Minibinder variants against NifW

The target is the nitrogenase-stabilizing/protective protein NifW from Gammaproteobacteria.

Target sequence: MSFEEEMEDLESAEDFLQYFQLDYVPSVVHVNRLHILQRFHDYLQKAADEMPEHEPAKRAIYSKLLMRAYQDFVESDAQTEKVFKVFAMGELSQTAFVSLSDIKT

Starting binder sequence: SSYTREEVIEIVLDFLVEKKGLNEKEKEVAKKQILLYALDPLFYLINAFARQKNEDERRVMLKVIRAYILEFYEEYIKPEIDIFNN

Folding the sequences together gives this model.
């Protein structure tokens, strides 16, 4: 079965990640699925003129590009969660203003 | 060879009508949601795909665009259709 035929039923970011057998954090994908697909498309566009004709080599490159697209949002999501947790702790405190100053990072 | 924003809307709507079996009222809901939330990214993605000369790479880019449209449908269109139909 051709590479194109194998991909015919892929309809989500998760489907692509699972097809390439890539490990991922489900919450990162859930929040960023449209951005991951848009980024993957951008990477495919930029790599297109350098793609080999040999399908196993193309598959390895697509896998790397998708992993890069996913990983671009791992750090951003983690940083967002860290900032949210700091705000949530401050909102629970009656002295949140002073606490934010003490937590300063 | 570039697609206009109006052409992009029609391409995406035609795909969704066929894929999801949308009636005319559901198509109008889909059009509104695309205009509100997705036209700029879809315009960019579809035109980048259309400029790609390598047929194999264009086909892969198209599959990614289709997945994008289907994810957008589930997140932004289907909930509005469900509200409209209830």
């Amino acid at each position: 079965m051709s590479f194109e035929e194998e991909m015919e039923d892929l309809e989500s970011a998760e489907d692509f990640l699972q097809y390439f057998q890539l490990d991922y954090v489900p919450s990162v994908v859930h929040v960023n699925r449209l951005h991951i697909l848009q980024r993957f498309h951008d990477y495919l566009q930029k790599a297109a003129d350098e793609m080999p004709e040999h399908e196993p080599a193309k598959r390895a490159i697509y896998s790397k590009l998708l992993m890069r697209a996913y990983q671009d949002f791992v750090e951003s999501d983690a940083q967002t969660e860290k900032v949210f947790k700091v705000f949530a702790m401050g909102e629970l405190s009656q002295t949140a203003f002073v606490s934010l100053s003490d937590i300063k990072t | 060879s570039s697609y206009t924003r109006e052409e992009v809307i029609e391409i995406v709507l035609d795909f969704l009508v066929e894929k999801k079996g949308l009636n005319e009222k559901e198509k109008e809901v889909a059009k509104k949601q695309i205009l509100l939330y997705a036209l700029d990214p879809l315009f960019y993605l579809i035109n980048a795909f259309a400029r790609q000369k390598n047929e194999d790479e264009r086909r892969v880019m198209l599959k990614v665009i289709r997945a994008y449209i289907l994810e957008f449908y589930e997140e932004y269109i289907k909930p509005e259709i469900d509200i409209f139909n209830n």

Every structure and outcome here is predicted, and none rests on a measurement.

The binder's Glu71 to Tyr mutant should bind far less avidly than the starting design, which remains the incumbent, or best design so far. Glu71, in helix 3, lies against target Ser12, forms a salt bridge with Arg33 and hydrogen-bonds to the Ala13 backbone. The mutant cannot be placed reliably on the target, so it is only an inference that tyrosine is too bulky for this polar site.

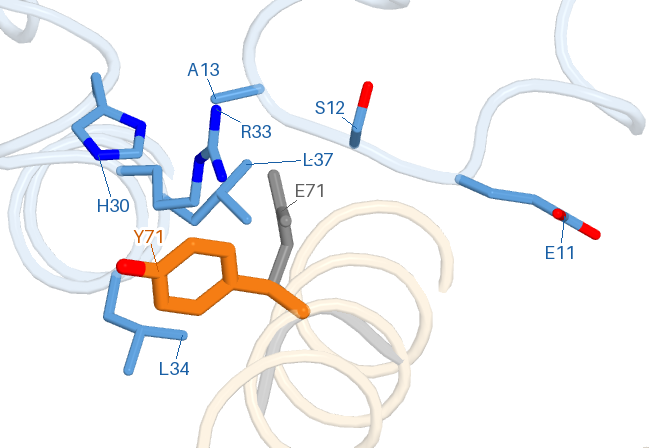
Glu71 to Tyr is overlaid on the incumbent's pose, with the old side chain gray, the new one orange and target residues, including Ser12, Ala13 and Arg33, blue. The close-ups each come from a single predicted structure, whose polar contacts are dashed; some don't hold up in repeat predictions, and the text doesn't count them.

The predicted outcome of Glu71 to Met is a large loss of binding, again with no trustworthy model of the complex. Methionine is flexible but has no good substitute for glutamate's hydrogen bond to the target backbone, which suggests that polarity matters here as well as fit.

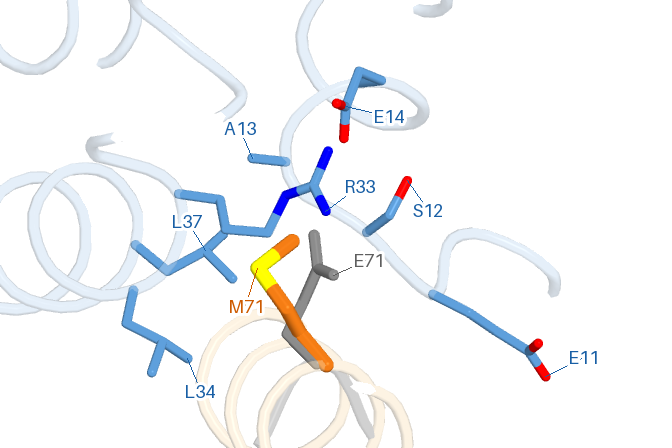
Glu71 to Met is overlaid on the incumbent's pose near target Ser12, Ala13 and Arg33.

Expected affinity for Val64 to Ile is severely compromised. Val64, in helix 3, nestles among target Phe16, Leu37, Phe40 and His41. The mutant's binding mode is uncertain, but this largely hydrophobic pocket may have no room for an extra carbon.

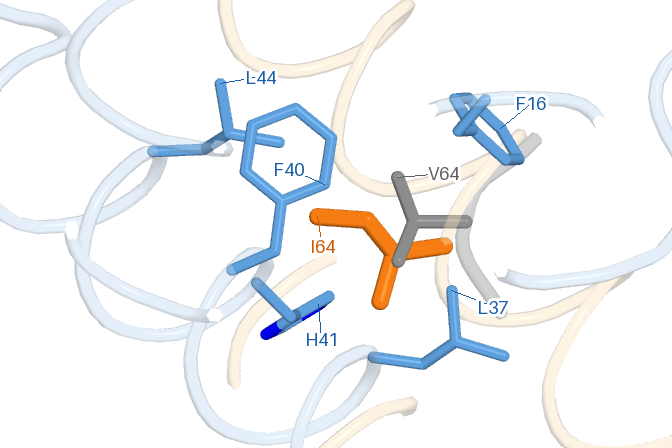
Val64 to Ile is overlaid on the incumbent's pose among target Phe16, Leu37, Phe40 and His41.

It seems from the prediction that Glu57 to Val is favorable to binding. Glu57, early in helix 3, contacts target Ala48, Met51 and Tyr62, hydrogen-bonding to the last. Valine trades Tyr62 for Leu44, and probably suits this nonpolar patch better than a carboxylate does. Elsewhere, binder Asn54 gains a hydrogen bond to the target's Ala48 backbone, binder Val60 reaches target Met7, and binder Val64 loses target His41. This mutant becomes the incumbent.

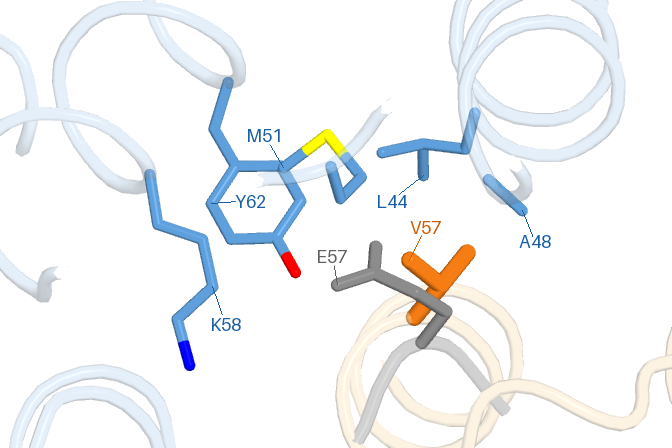
Glu57 to Val is shown with target Leu44, Ala48, Met51 and Tyr62.

The Glu71 to His mutant should bind much as the incumbent does, and is not kept. Histidine still rests against target Ser12 and Arg33 and hydrogen-bonds to the Ala13 backbone, although the salt bridge goes, as does the like charge near target Glu14. Set beside tyrosine and methionine, this suggests that a well-placed hydrogen bond matters more than negative charge.

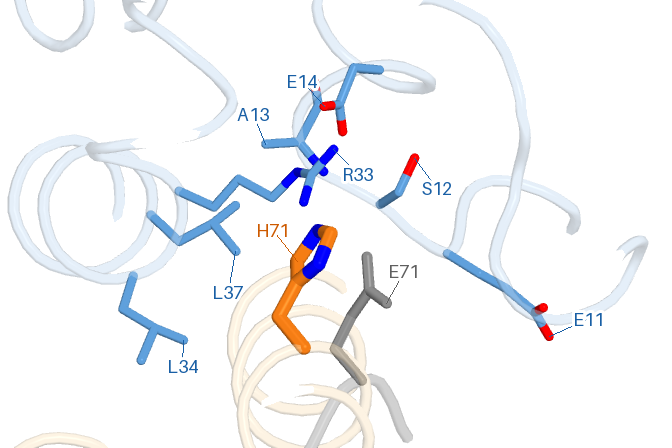
Glu71 to His is shown with target Ser12, Ala13, Glu14 and Arg33.

The computed outcome of Asp56 to Tyr is a loss of binding, so aspartate stays. Near the start of helix 3, Asp56 forms a salt bridge with target Lys58, whereas tyrosine only leans on that lysine. Binder Phe72 and Tyr76 also lose touch with target Leu34. The missing charge pair is a likely cause.

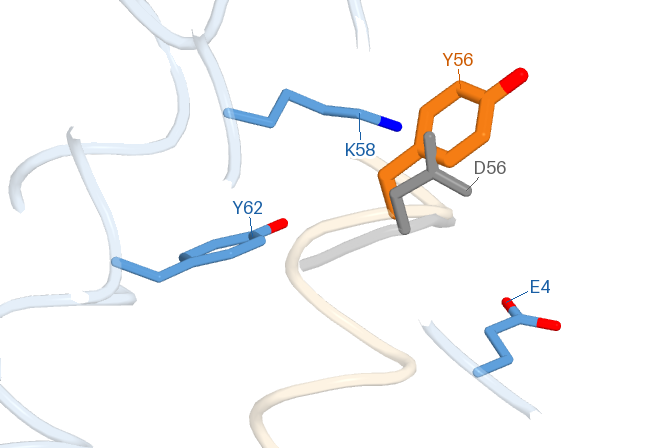
Asp56 to Tyr is shown with target Glu4, Lys58 and Tyr62.

Predicted affinity for Arg59 to Lys is essentially unaltered, and the incumbent stands. Either side chain at this helix 3 position lies against target Glu4, as befits an exchange between long, positively charged residues.

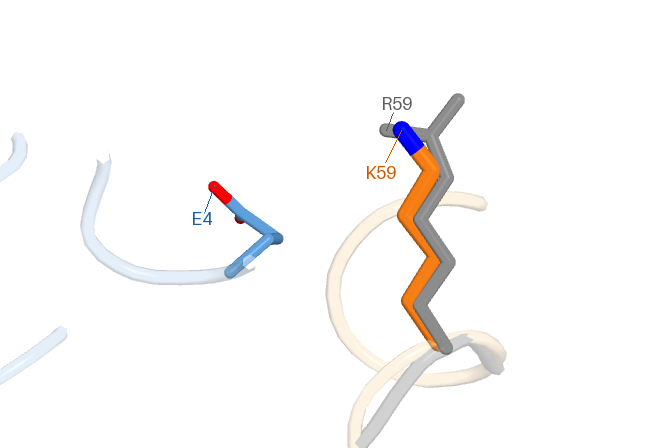
Arg59 to Lys is shown beside target Glu4.

Tyr76 to Trp, when modelled in the incumbent, seems inconsequential for binding and is set aside. Tyr76, farther along helix 3, rests on target Leu34, which tryptophan only grazes. That contact probably contributes little.

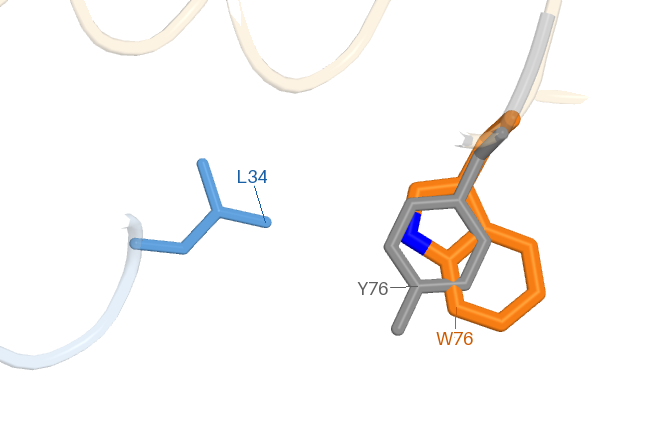
Tyr76 to Trp is shown beside target Leu34.

The Val60 to Ile mutant is expected to bind about as well as the incumbent. Val60, in helix 3, meets target Phe3, Met7, Leu44 and Tyr62, and isoleucine adds Phe40. This hydrophobic pocket apparently accepts an extra carbon without rewarding it, and valine is retained.

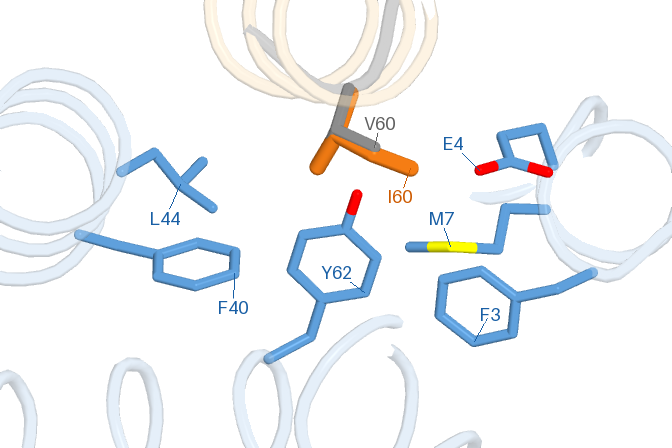
Val60 to Ile is shown among target Phe3, Met7, Phe40, Leu44 and Tyr62.

The predicted outcome of Phe49 to Arg is no real change in binding. Both side chains merely brush target His41 from helix 2, which may be why such different chemistry has so little effect. Phenylalanine stays.

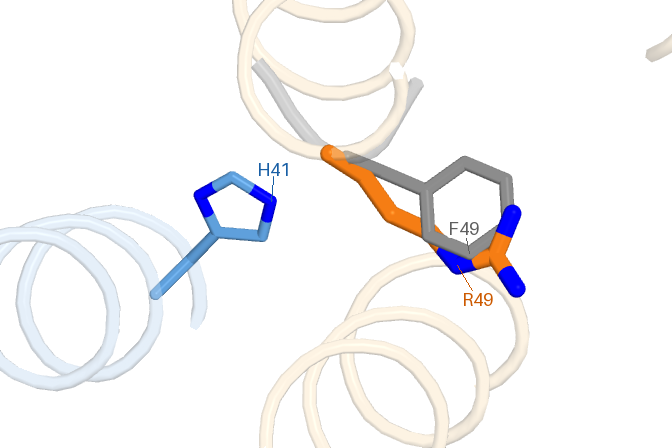
Phe49 to Arg is shown near target His41.

Computed affinity for Tyr68 to Phe is about the same, and the mutation is not carried forward. The ring, in helix 3, keeps its contacts with target Leu34 and Leu37 and now also meets Gln38. The hydroxyl appears dispensable against these leucines.

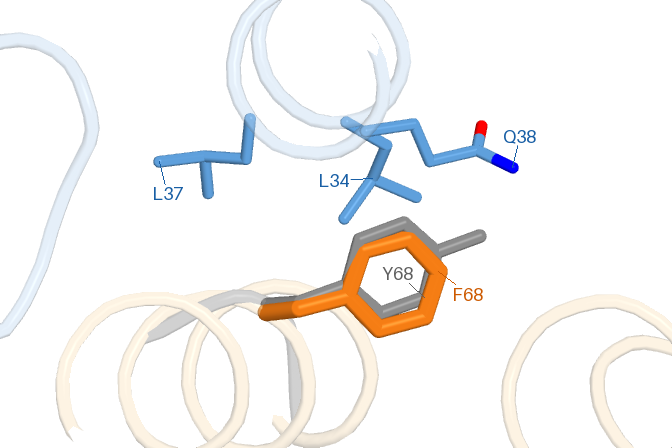
Tyr68 to Phe is shown with target Leu34, Leu37 and Gln38.

It seems that Arg59 to Val makes little difference to predicted binding, so arginine remains. Valine preserves the contact with target Glu4, while binder Tyr44 loses a hydrogen bond to target Asp42. Neither length nor positive charge looks necessary at binder position 59.

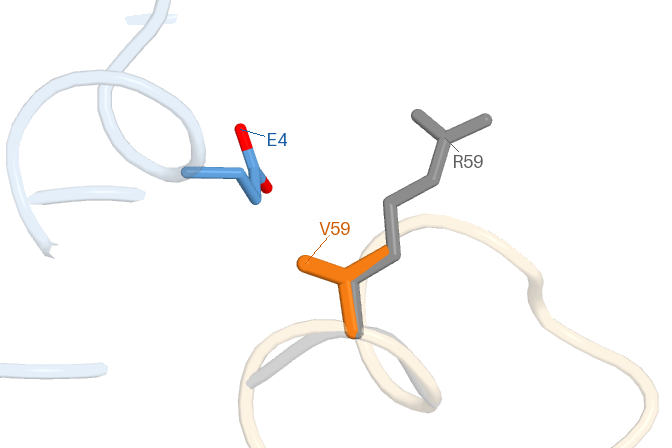
Arg59 to Val is shown beside target Glu4.

The Lys63 to Ala mutant is predicted to bind more avidly than the incumbent. Lys63, in helix 3, touches target Glu4 and Met7 and forms a salt bridge with Glu8; alanine keeps only Met7. Meanwhile, binder Arg59 gains a salt bridge with target Glu5, binder Asp56 meets target Glu4, and binder Val60 loses target Phe3. A small side chain may let the helix settle more comfortably while a neighbor pairs with the target's acidic residues. This mutant, carrying Val57 and Ala63, becomes the incumbent.

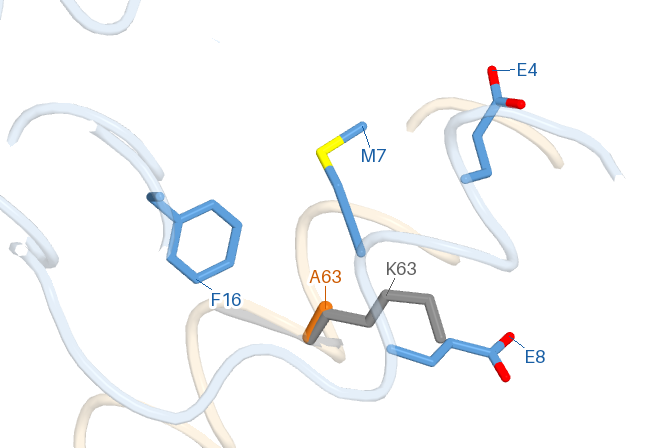
Lys63 to Ala is shown with target Glu4, Met7, Glu8 and Phe16.

The expected outcome of Leu36 to Phe is no appreciable change in binding, and leucine is kept. Neither residue at this helix 2 position makes lasting contact with the target, so the larger ring presumably has nothing to add.

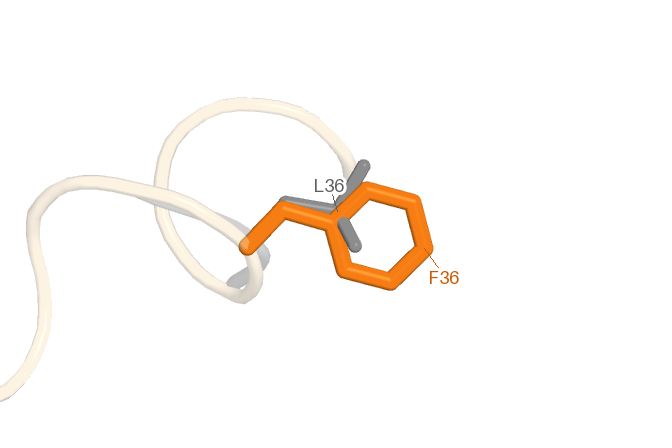
Leu36 to Phe is shown with no target residue close enough to draw.

Modelled affinity for Leu45 to Thr is effectively unaltered, leaving the incumbent in place. Leu45, in helix 2, lies against target Gln38 and His41. Threonine gives up Gln38 but keeps the His41 contact, including a hydrogen bond from the binder's backbone, which may explain the tolerance. Binder Val64 regains target His41, while binder Tyr44 loses its hydrogen bond to target Asp42 and binder Val60 parts from target Phe40.

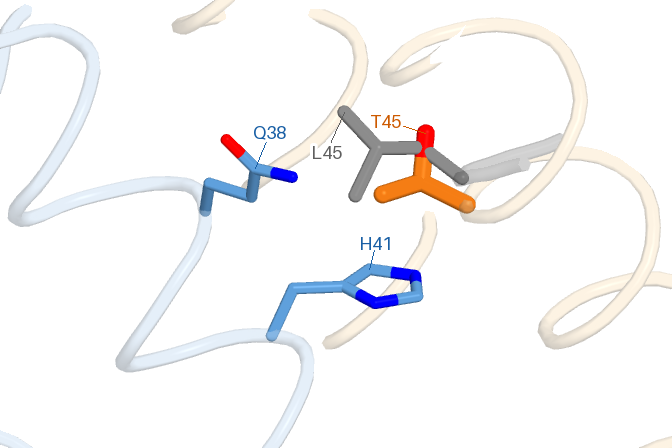
Leu45 to Thr is shown with target Gln38 and His41.

It seems that Val60 to Tyr, placed in the incumbent, is unfavorable to predicted binding. Tyrosine keeps target Met7, Leu44 and Tyr62 but exchanges Glu4 and Phe40 for Phe3 and Phe20. Binder Asp56 and Arg59 also leave target Glu4, and Asp56 hydrogen-bonds to target Tyr62 while nearing the like-charged target Glu55. Since isoleucine is tolerated, the much larger ring probably overfills the pocket and shifts this end of helix 3. Valine stays.

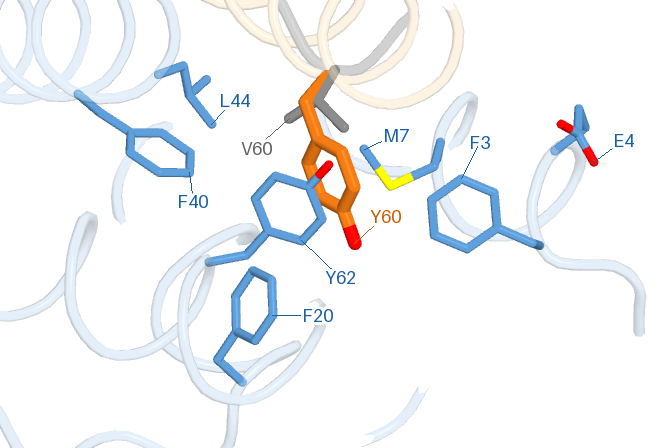
Val60 to Tyr is shown among target Phe3, Met7, Phe20, Leu44 and Tyr62.

The best design overall combines Glu57 to Val with Lys63 to Ala, and is predicted to bind far better than the starting design.

Final binder sequence: SSYTREEVIEIVLDFLVEKKGLNEKEKEVAKKQILLYALDPLFYLINAFARQKNEDVRRVMLAVIRAYILEFYEEYIKPEIDIFNN

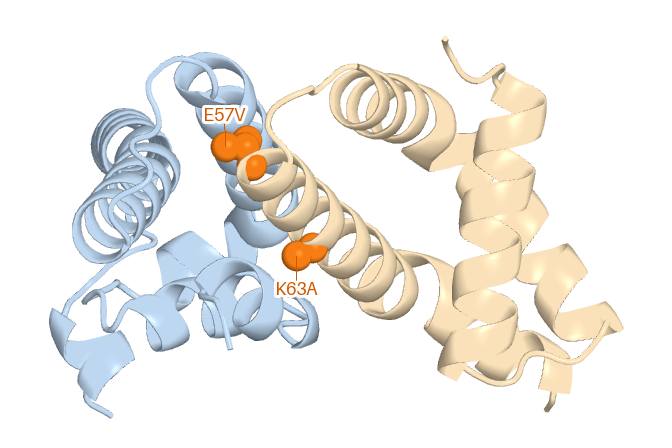
The final complex is shown with the target pale blue, the binder pale orange and the side chains changed by Glu57 to Val and Lys63 to Ala as orange spheres.

The predictions favor a binder whose helix 3 presents compact nonpolar side chains to NifW's hydrophobic surface: valine at 57, valine or isoleucine at 60, alanine at 63 and valine at 64, with either tyrosine or phenylalanine at 68 against target Leu34 and Leu37. They favor polar partners at both ends of this strip, with binder Asp56 facing target Lys58, and glutamate or histidine at 71 hydrogen-bonding to the target's Ala13 backbone. Binder positions 36, 45, 49, 59 and 76 tolerate the replacements tried. The models disfavor glutamate at 57, lysine at 63 and tyrosine at 56 or 60, and they weigh most heavily against isoleucine at 64 and tyrosine or methionine at 71.